# Designing an antibody Fv against signal recognition particle 19 kDa protein

The target was the signal recognition particle 19 kDa protein of a Thermoprotei archaeon: MKGRDYLVIWPVYFDLNRSRSEGRKVAKKYAIPNPSLRDLVEAIKKLGLEHIVEENKYYPKFWWLYKGRVLVKKREPKSKLLKKIGEILRSSYELSGKRK

The starting Fv, numbered sequentially along each chain, was: VH: QVQLQQSDAELVKPGASVKISCKASGYNFTWYDMHWVKQKPEQGLEWIGYIDLYYGKTKYNEKFKGKATLTADKSSSTAYMQLNSLTSEDSAVYFCKMGVDLYWGQGTTLTVSS VL: DIVMTQSQKFMSTSLGNRVSVTCKASQNVLSVLAWFQQKPGQSPKTLIYSASLRQSGVPDRFTGSGSGTDFTLTINNVQSEDLAEYFCQQMRHLPLTFGGGTKLEIK

Co-folded model of the target and the binder:
Amino acid sequence: MKGRDYLVIWPVYFDLNRSRSEGRKVAKKYAIPNPSLRDLVEAIKKLGLEHIVEENKYYPKFWWLYKGRVLVKKREPKSKLLKKIGEILRSSYELSGKRK
Amino acid sequence: QVQLQQSDAELVKPGASVKISCKASGYNFTWYDMHWVKQKPEQGLEWIGYIDLYYGKTKYNEKFKGKATLTADKSSSTAYMQLNSLTSEDSAVYFCKMGVDLYWGQGTTLTVSS
Amino acid sequence: DIVMTQSQKFMSTSLGNRVSVTCKASQNVLSVLAWFQQKPGQSPKTLIYSASLRQSGVPDRFTGSGSGTDFTLTINNVQSEDLAEYFCQQMRHLPLTFGGGTKLEIK
Repeated sequence: MKGRDYLVIWPVYFDLNRSRSEGRKVAKKYAIPNPSLRDLVEAIKKLGLEHIVEENKYYPKFWWLYKGRVLVKKREPKSKLLKKIGEILRSSYELSGKRK
Repeated sequence: QVQLQQSDAELVKPGASVKISCKASGYNFTWYDMHWVKQKPEQGLEWIGYIDLYYGKTKYNEKFKGKATLTADKSSSTAYMQLNSLTSEDSAVYFCKMGVDLYWGQGTTLTVSS
Repeated sequence: DIVMTQSQKFMSTSLGNRVSVTCKASQNVLSVLAWFQQKPGQSPKTLIYSASLRQSGVPDRFTGSGSGTDFTLTINNVQSEDLAEYFCQQMRHLPLTFGGGTKLEIK
């Protein structure tokens, strides 16, 4: 069950500046501008999730914008996991960016 | 299988320093932060800090800045915590922990005695 | 610093009963909370992460619920090996902070 053991999570899933057809997979309220691989990894670490970081994978449609992805061990439906990640990304962005 | 093997119990005199080790196995060492936690007898748990093993940065609870220094050796998959200027208040069990909540080491008992 | 409060320091129950251990955060921690079990003389063991997900090897009788500020660890069909102290920990904000613990006794 190799492919079913891990969910592939790309930073573009949470990009406020992208449409769903361009790769965003969460509602805008769960998205942030210009999410990085590091932002994604930090959110996953806060959730305590088993994961693998693949730094040298490029998102095909926007290979110049999105380097890297995270494989997360599947313990819940992907849509539920993405909302949890998005909540953390949004919260962290608001705390760090509200002084700008 | 994930294992975090900590160094043996230490008995030291006040004013000394000690370096506690935590050897990790069963996973990619750099994928997770290593956290350290203090537990005094009959008291709660206190978070000391972490070391980010991929980027090398550290974060400390303000209470432990100057007391604890976190380092690691990636080649041996071993994290270290040095405790300086020891006093009886430093007598405790110290745990390393893989990530925020994944796996705990077995603990290292530190006794600071005159 | 986020204060994690476990208002019940001690709880007593009988085998087979259902017990709930509560944990309250002084600020919203989303679902970024874990529950640990520490048996006498042992290191802590993770039971629940992400508020509601069981760690590998944890029996189904342990369930976690809640989000935001109010969290509950529920132990169904309490067994003799559940004699332990239970701690919550929030991981949303540094410094990471633990609840004071709840000791479960079995009559």

Every structure and binding outcome described here was computed, not measured.

## CDR-H3, CDR-L3 and the neighboring loops

With heavy V100K + light L94D, the first trial, the predicted affinity for the target rose. In CDR-H3, valine had only grazed target K45, K46 and G48, whereas the longer lysine lay against target E50, a plausible partner for its positive charge. Position 94 in CDR-L3 made no lasting contact before or after. Both swaps were carried forward, although their contributions could not be separated.

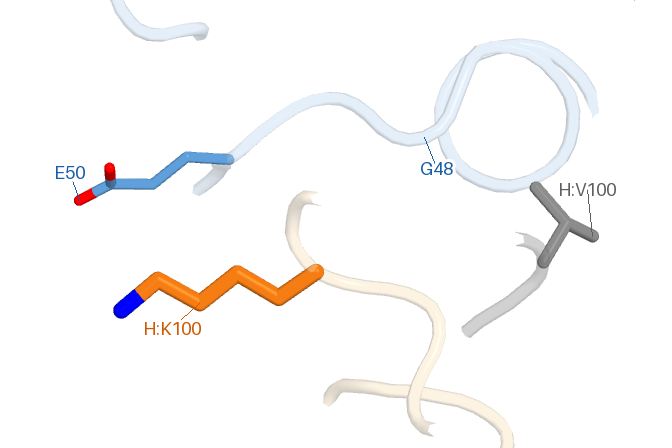
Heavy V100K beside target G48 and E50, with the old side chain gray, the new one orange and target residues blue. Each close-up shows one of several predicted models, with close polar atoms joined by dashes; some don't hold up in repeat predictions, and the text doesn't count them.

Heavy D33Y, placed in the best design so far, was predicted to be highly unfavorable to binding. The CDR-H1 aspartate had formed a salt bridge with target K45, and the variant could not be placed reliably on the target. A bulky, neutral ring probably could not replace that charge pair.

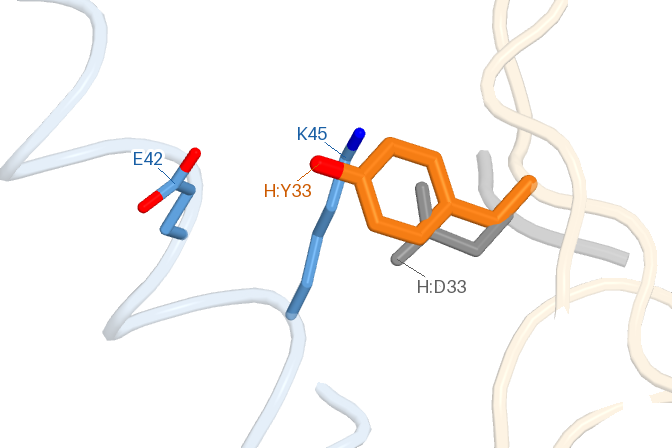
Heavy D33Y, overlaid on the earlier pose, with target E42 and K45.

For the heavy G99K variant, predicted binding deteriorated sharply. This CDR-H3 glycine had only brushed target K45 and G48, and lysine left the binding mode uncertain. The position may have lacked room for a long side chain, or the loop may have needed glycine's flexibility.

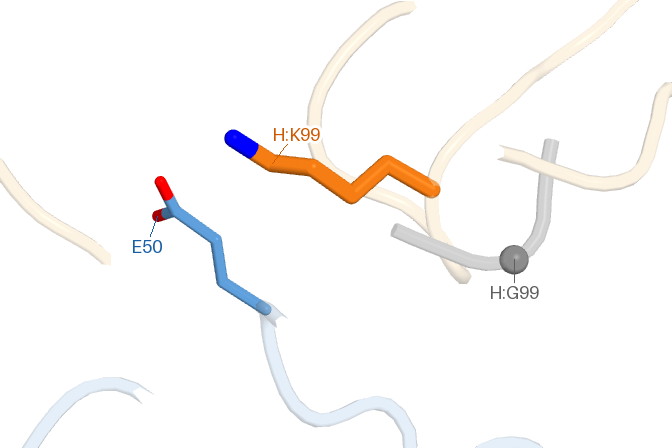
Heavy G99K with target E50.

## CDR-H2 and CDR-L2

With heavy D52E + light S50G, the modelled affinity fell steeply, and no dependable complex emerged. Heavy D52 in CDR-H2 had formed a salt bridge with target K45. Light S50 in CDR-L2 had rested against target L47 and hydrogen-bonded to target K84. Lengthening the acid or removing the hydroxyl could each have been responsible.

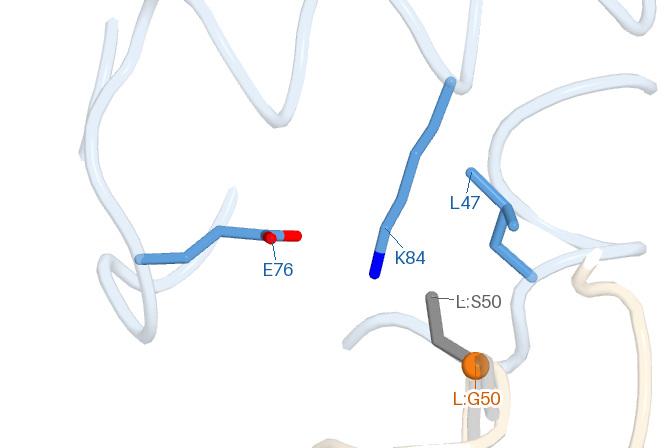
Light S50G with target L47, E76 and K84.

Light S52D appeared highly favorable to binding in the predictions. The CDR-L2 serine had hardly reached target K84, but aspartate formed salt bridges with both target K80 and K84. Pairing with two lysines apparently outweighed the nearby negative charge of target E76. The swap joined the best design so far.

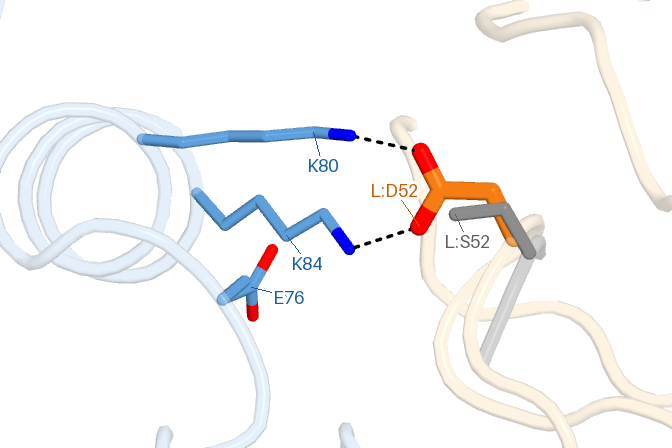
Light S52D with target E76, K80 and K84.

## Heavy position 100

For the heavy K100L variant, computed binding worsened greatly. Leucine lay against target K46 instead of E50, and neighboring heavy D101 lost a backbone hydrogen bond to target G48. A hydrophobic contact seemed a poor substitute for a positive side chain beside the glutamate.

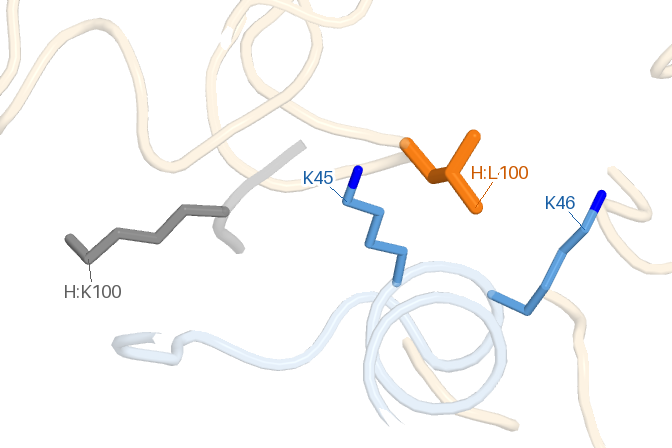
Heavy K100L, with the old binder overlaid on the new pose, beside target K45 and K46.

With heavy K100D, the expected affinity also dropped steeply. Aspartate gave up target E50 and only skimmed target K45 and K46, and the bond from heavy D101 to target G48 again disappeared. Of the four residues tried here, only lysine engaged E50, suggesting that reach and positive charge mattered.

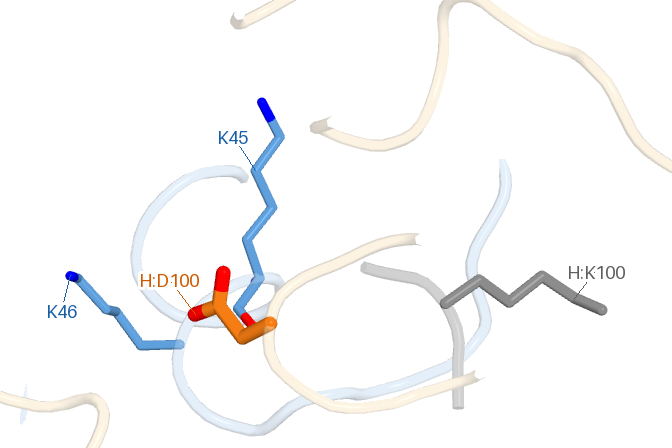
Heavy K100D, with the old binder overlaid on the new pose, beside target K45 and K46.

## Around target K45 to H51

Heavy D52M + light S50N seemed, by prediction, very unfavorable to binding, and gave no trustworthy pose. Methionine removed the charge that had paired with target K45, while asparagine put a larger group where serine had fitted against target L47 and K84. Neither swap could be blamed individually.

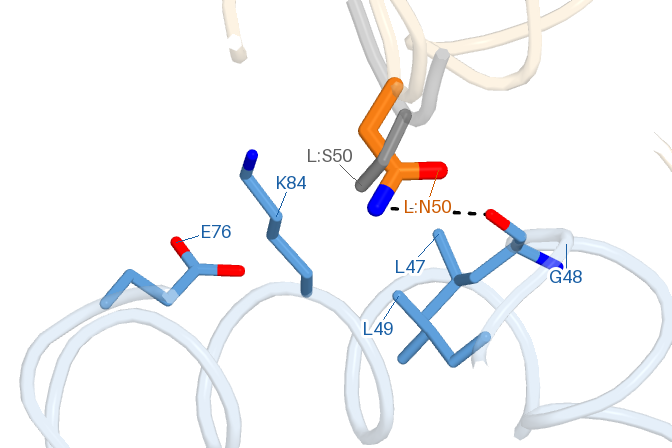
Light S50N with target L47, G48, L49, E76 and K84.

For the heavy D101S variant, modelled binding deteriorated severely, and the Fv's placement became uncertain. The CDR-H3 aspartate had bonded to target G48 backbone to backbone, with its charge close to target E50. Serine could in principle have kept that bond and eased the repulsion, so these contacts did not explain the loss.

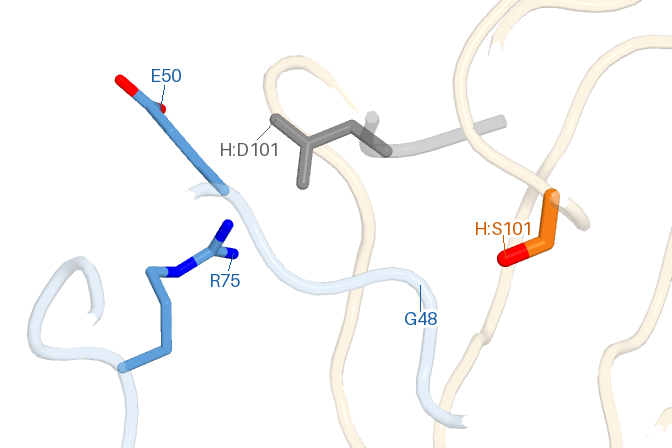
Heavy D101S, overlaid on the earlier pose, with target G48, E50 and R75.

With heavy Y32S, the predicted affinity fell. The CDR-H1 tyrosine had lain against target E50 and H51 and hydrogen-bonded to the H51 backbone. Serine kept a hydroxyl but made no lasting contact, presumably because it lacked the ring's reach and surface.

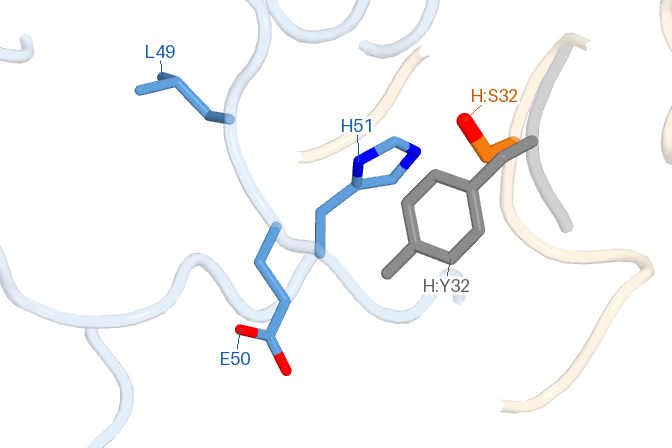
Heavy Y32S with target L49, E50 and H51.

Light Y49W was computed to be strongly unfavorable to binding. This framework tyrosine had covered target G48 and L49, whereas tryptophan yielded no convincing complex. Its larger double ring may not have fitted against that loop.

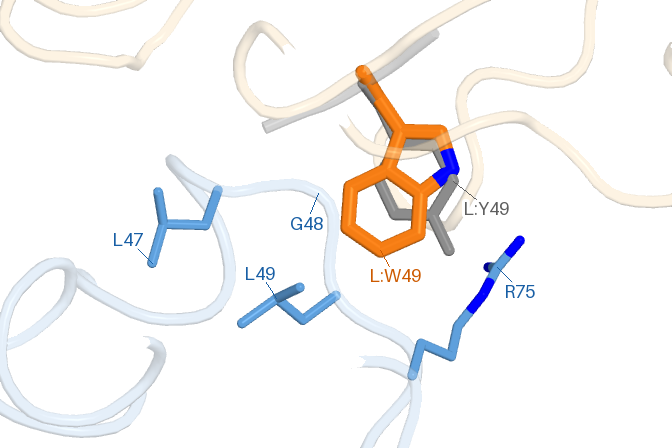
Light Y49W with target L47, G48, L49 and R75.

For the heavy Y32Q + heavy D52G variant, predicted binding weakened greatly. Glutamine only grazed target H51, and glycine gave up the salt bridge to target K45. The CDR-H3 contacts from heavy K100 to target E50 and heavy D101 to target G48 also vanished. Both swaps removed contacts, so their shares of the loss remained unknown.

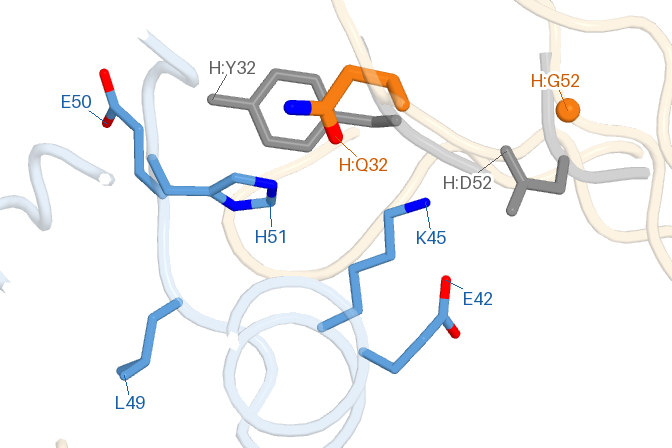
Heavy Y32Q + heavy D52G with target E42, K45, L49, E50 and H51.

With light S50D, the computed affinity fell sharply, and no reliable pose was found. An acid near target K84 might have seemed attractive, but serine had both hydrogen-bonded to that lysine and nestled against target L47. The site probably required a small, neutral hydroxyl side chain, which would also fit the earlier results with glycine and asparagine.

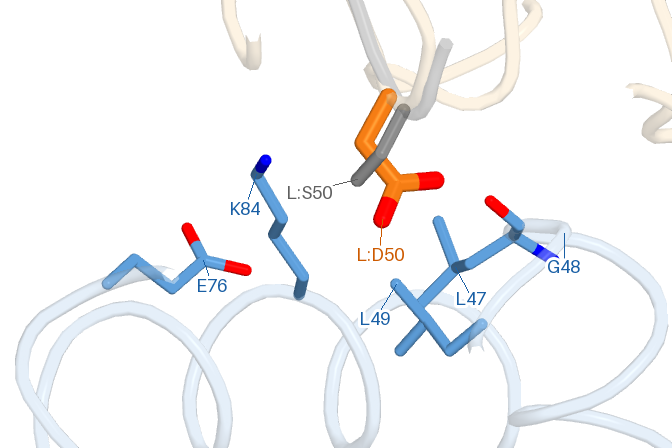
Light S50D, overlaid on the earlier pose, with target L47, G48, L49, E76 and K84.

Light Y49N appeared markedly unfavorable to binding in the model. Asparagine kept contact with target G48 and added a hydrogen bond to its backbone, but no longer covered target L49. Heavy Y55 also lost target V41, and light S31 lost target K84. Together with the tryptophan result, this suggested that tyrosine's size and shape suited the site.

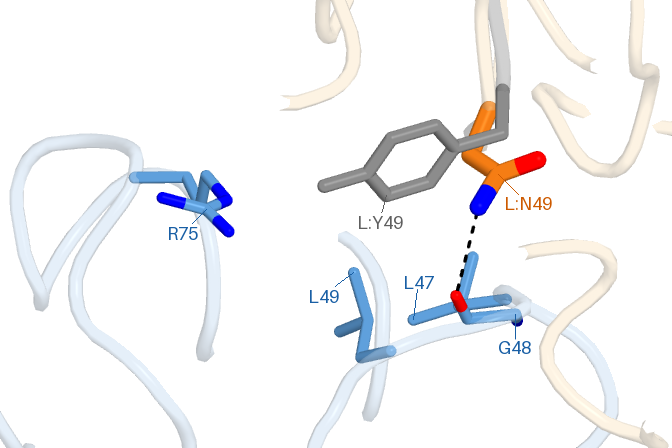
Light Y49N with target L47, G48, L49 and R75.

## Around target R75 and E76

For the heavy D101E variant, predicted binding improved. Glutamate kept the backbone bond to target G48 and remained near target E50, but also formed a salt bridge with target R75. Light S56 gained a hydrogen bond to the same arginine. One extra methylene apparently brought the acid within reach, and the swap entered the best design so far.

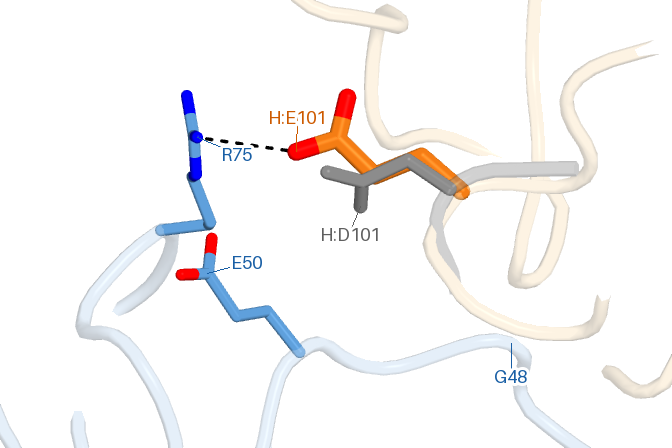
Heavy D101E with target G48, E50 and R75.

With light L53F, the expected affinity fell steeply. Like the CDR-L2 leucine, phenylalanine lay against target R75 and E76, and it also reached target L49. However, light S56 lost its bond to target R75, though the light R54 backbone gained one, and heavy K57 lost a salt bridge to target E42. The ring may have shifted the fit, but these exchanges hardly explained so large a loss.

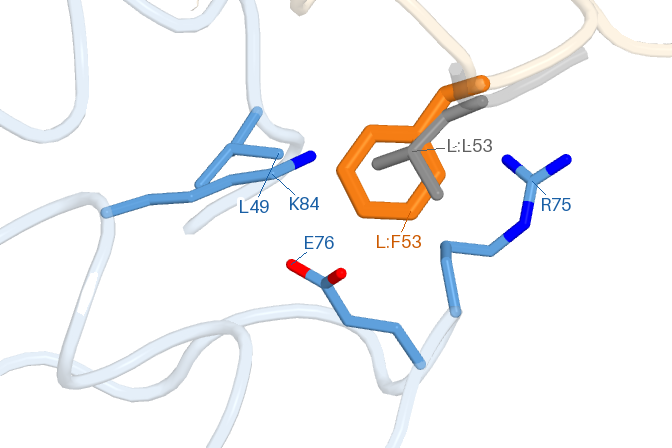
Light L53F with target L49, R75, E76 and K84.

## CDR-L1

Light L30A seemed inconsequential for predicted binding. Leucine had rested on target E87 and I88, which alanine scarcely reached, while light R92 gained a hydrogen bond to the target I88 backbone. Either the leucine contributed little or the new bond compensated. Leucine was retained.

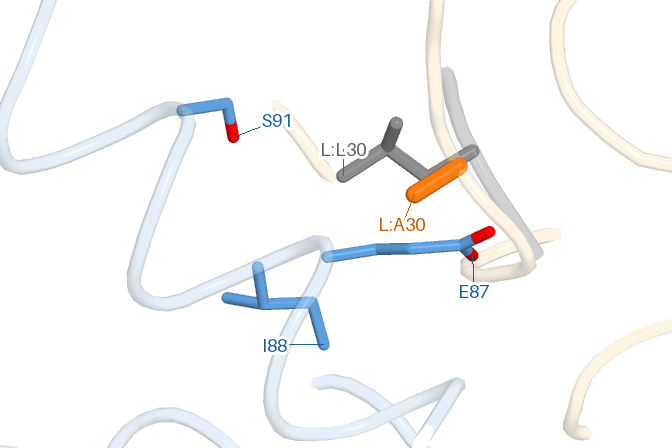
Light L30A with target E87, I88 and S91.

For the light L30F variant, modelled binding persisted essentially unchanged. Phenylalanine kept target E87 and traded target I88 for S91. Since smaller and larger side chains were both tolerated, this position appeared permissive, and leucine again stayed.

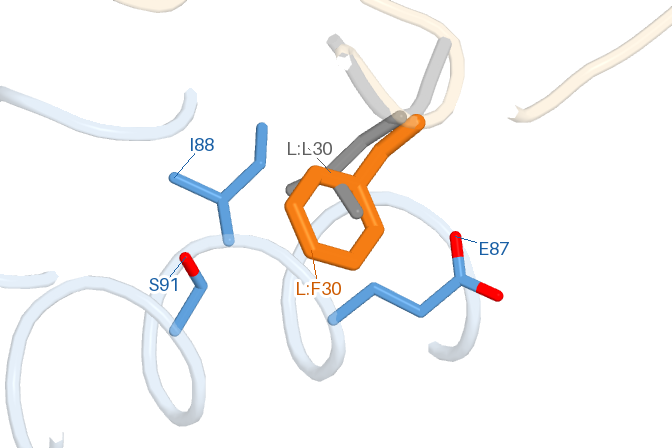
Light L30F with target E87, I88 and S91.

## The interface as a whole

The best design overall carried heavy V100K + heavy D101E + light S52D + light L94D. It had a confidently modelled interface and was predicted to bind far better than the starting Fv.

Its sequence was: VH: QVQLQQSDAELVKPGASVKISCKASGYNFTWYDMHWVKQKPEQGLEWIGYIDLYYGKTKYNEKFKGKATLTADKSSSTAYMQLNSLTSEDSAVYFCKMGKELYWGQGTTLTVSS VL: DIVMTQSQKFMSTSLGNRVSVTCKASQNVLSVLAWFQQKPGQSPKTLIYSADLRQSGVPDRFTGSGSGTDFTLTINNVQSEDLAEYFCQQMRHDPLTFGGGTKLEIK

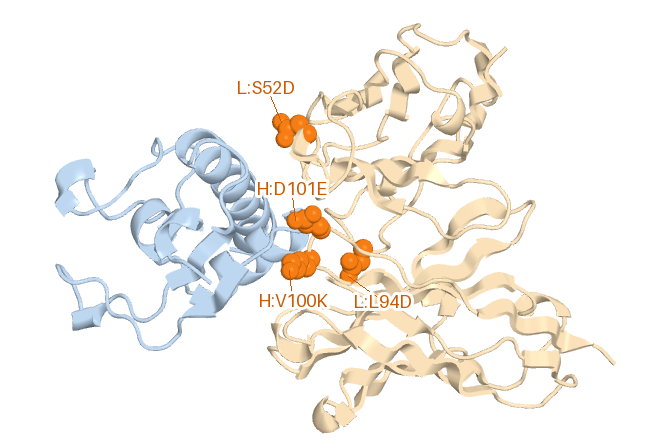
The whole final complex, with the target pale blue, the binder pale orange and side chains that differ from the start as orange spheres.

The predictions favored charges placed within reach of specific partners: aspartate at light 52 for target K80 and K84, glutamate at heavy 101 for target R75, and lysine at heavy 100, which formed a salt bridge with target E50 in the final model. Target K45 paired with aspartates at heavy 33 and 52, although heavy 52 was never changed alone.

Between these charge pairs, the predictions favored a close fit: tyrosine at heavy 32 against target E50 and H51, tyrosine at light 49 over target G48 and L49, serine at light 50 beside target L47 and K84, leucine at light 53, and glycine at heavy 99. Light 30 tolerated hydrophobic side chains of varied size.

The predictions argued against adding bulk at heavy 33 and 99 or light 49 and 53, replacing either contact tyrosine with a small polar residue, and removing the charges at heavy 100 and 101. Nor was an acid favored merely because a target lysine lay nearby, as light S50D and heavy K100D showed.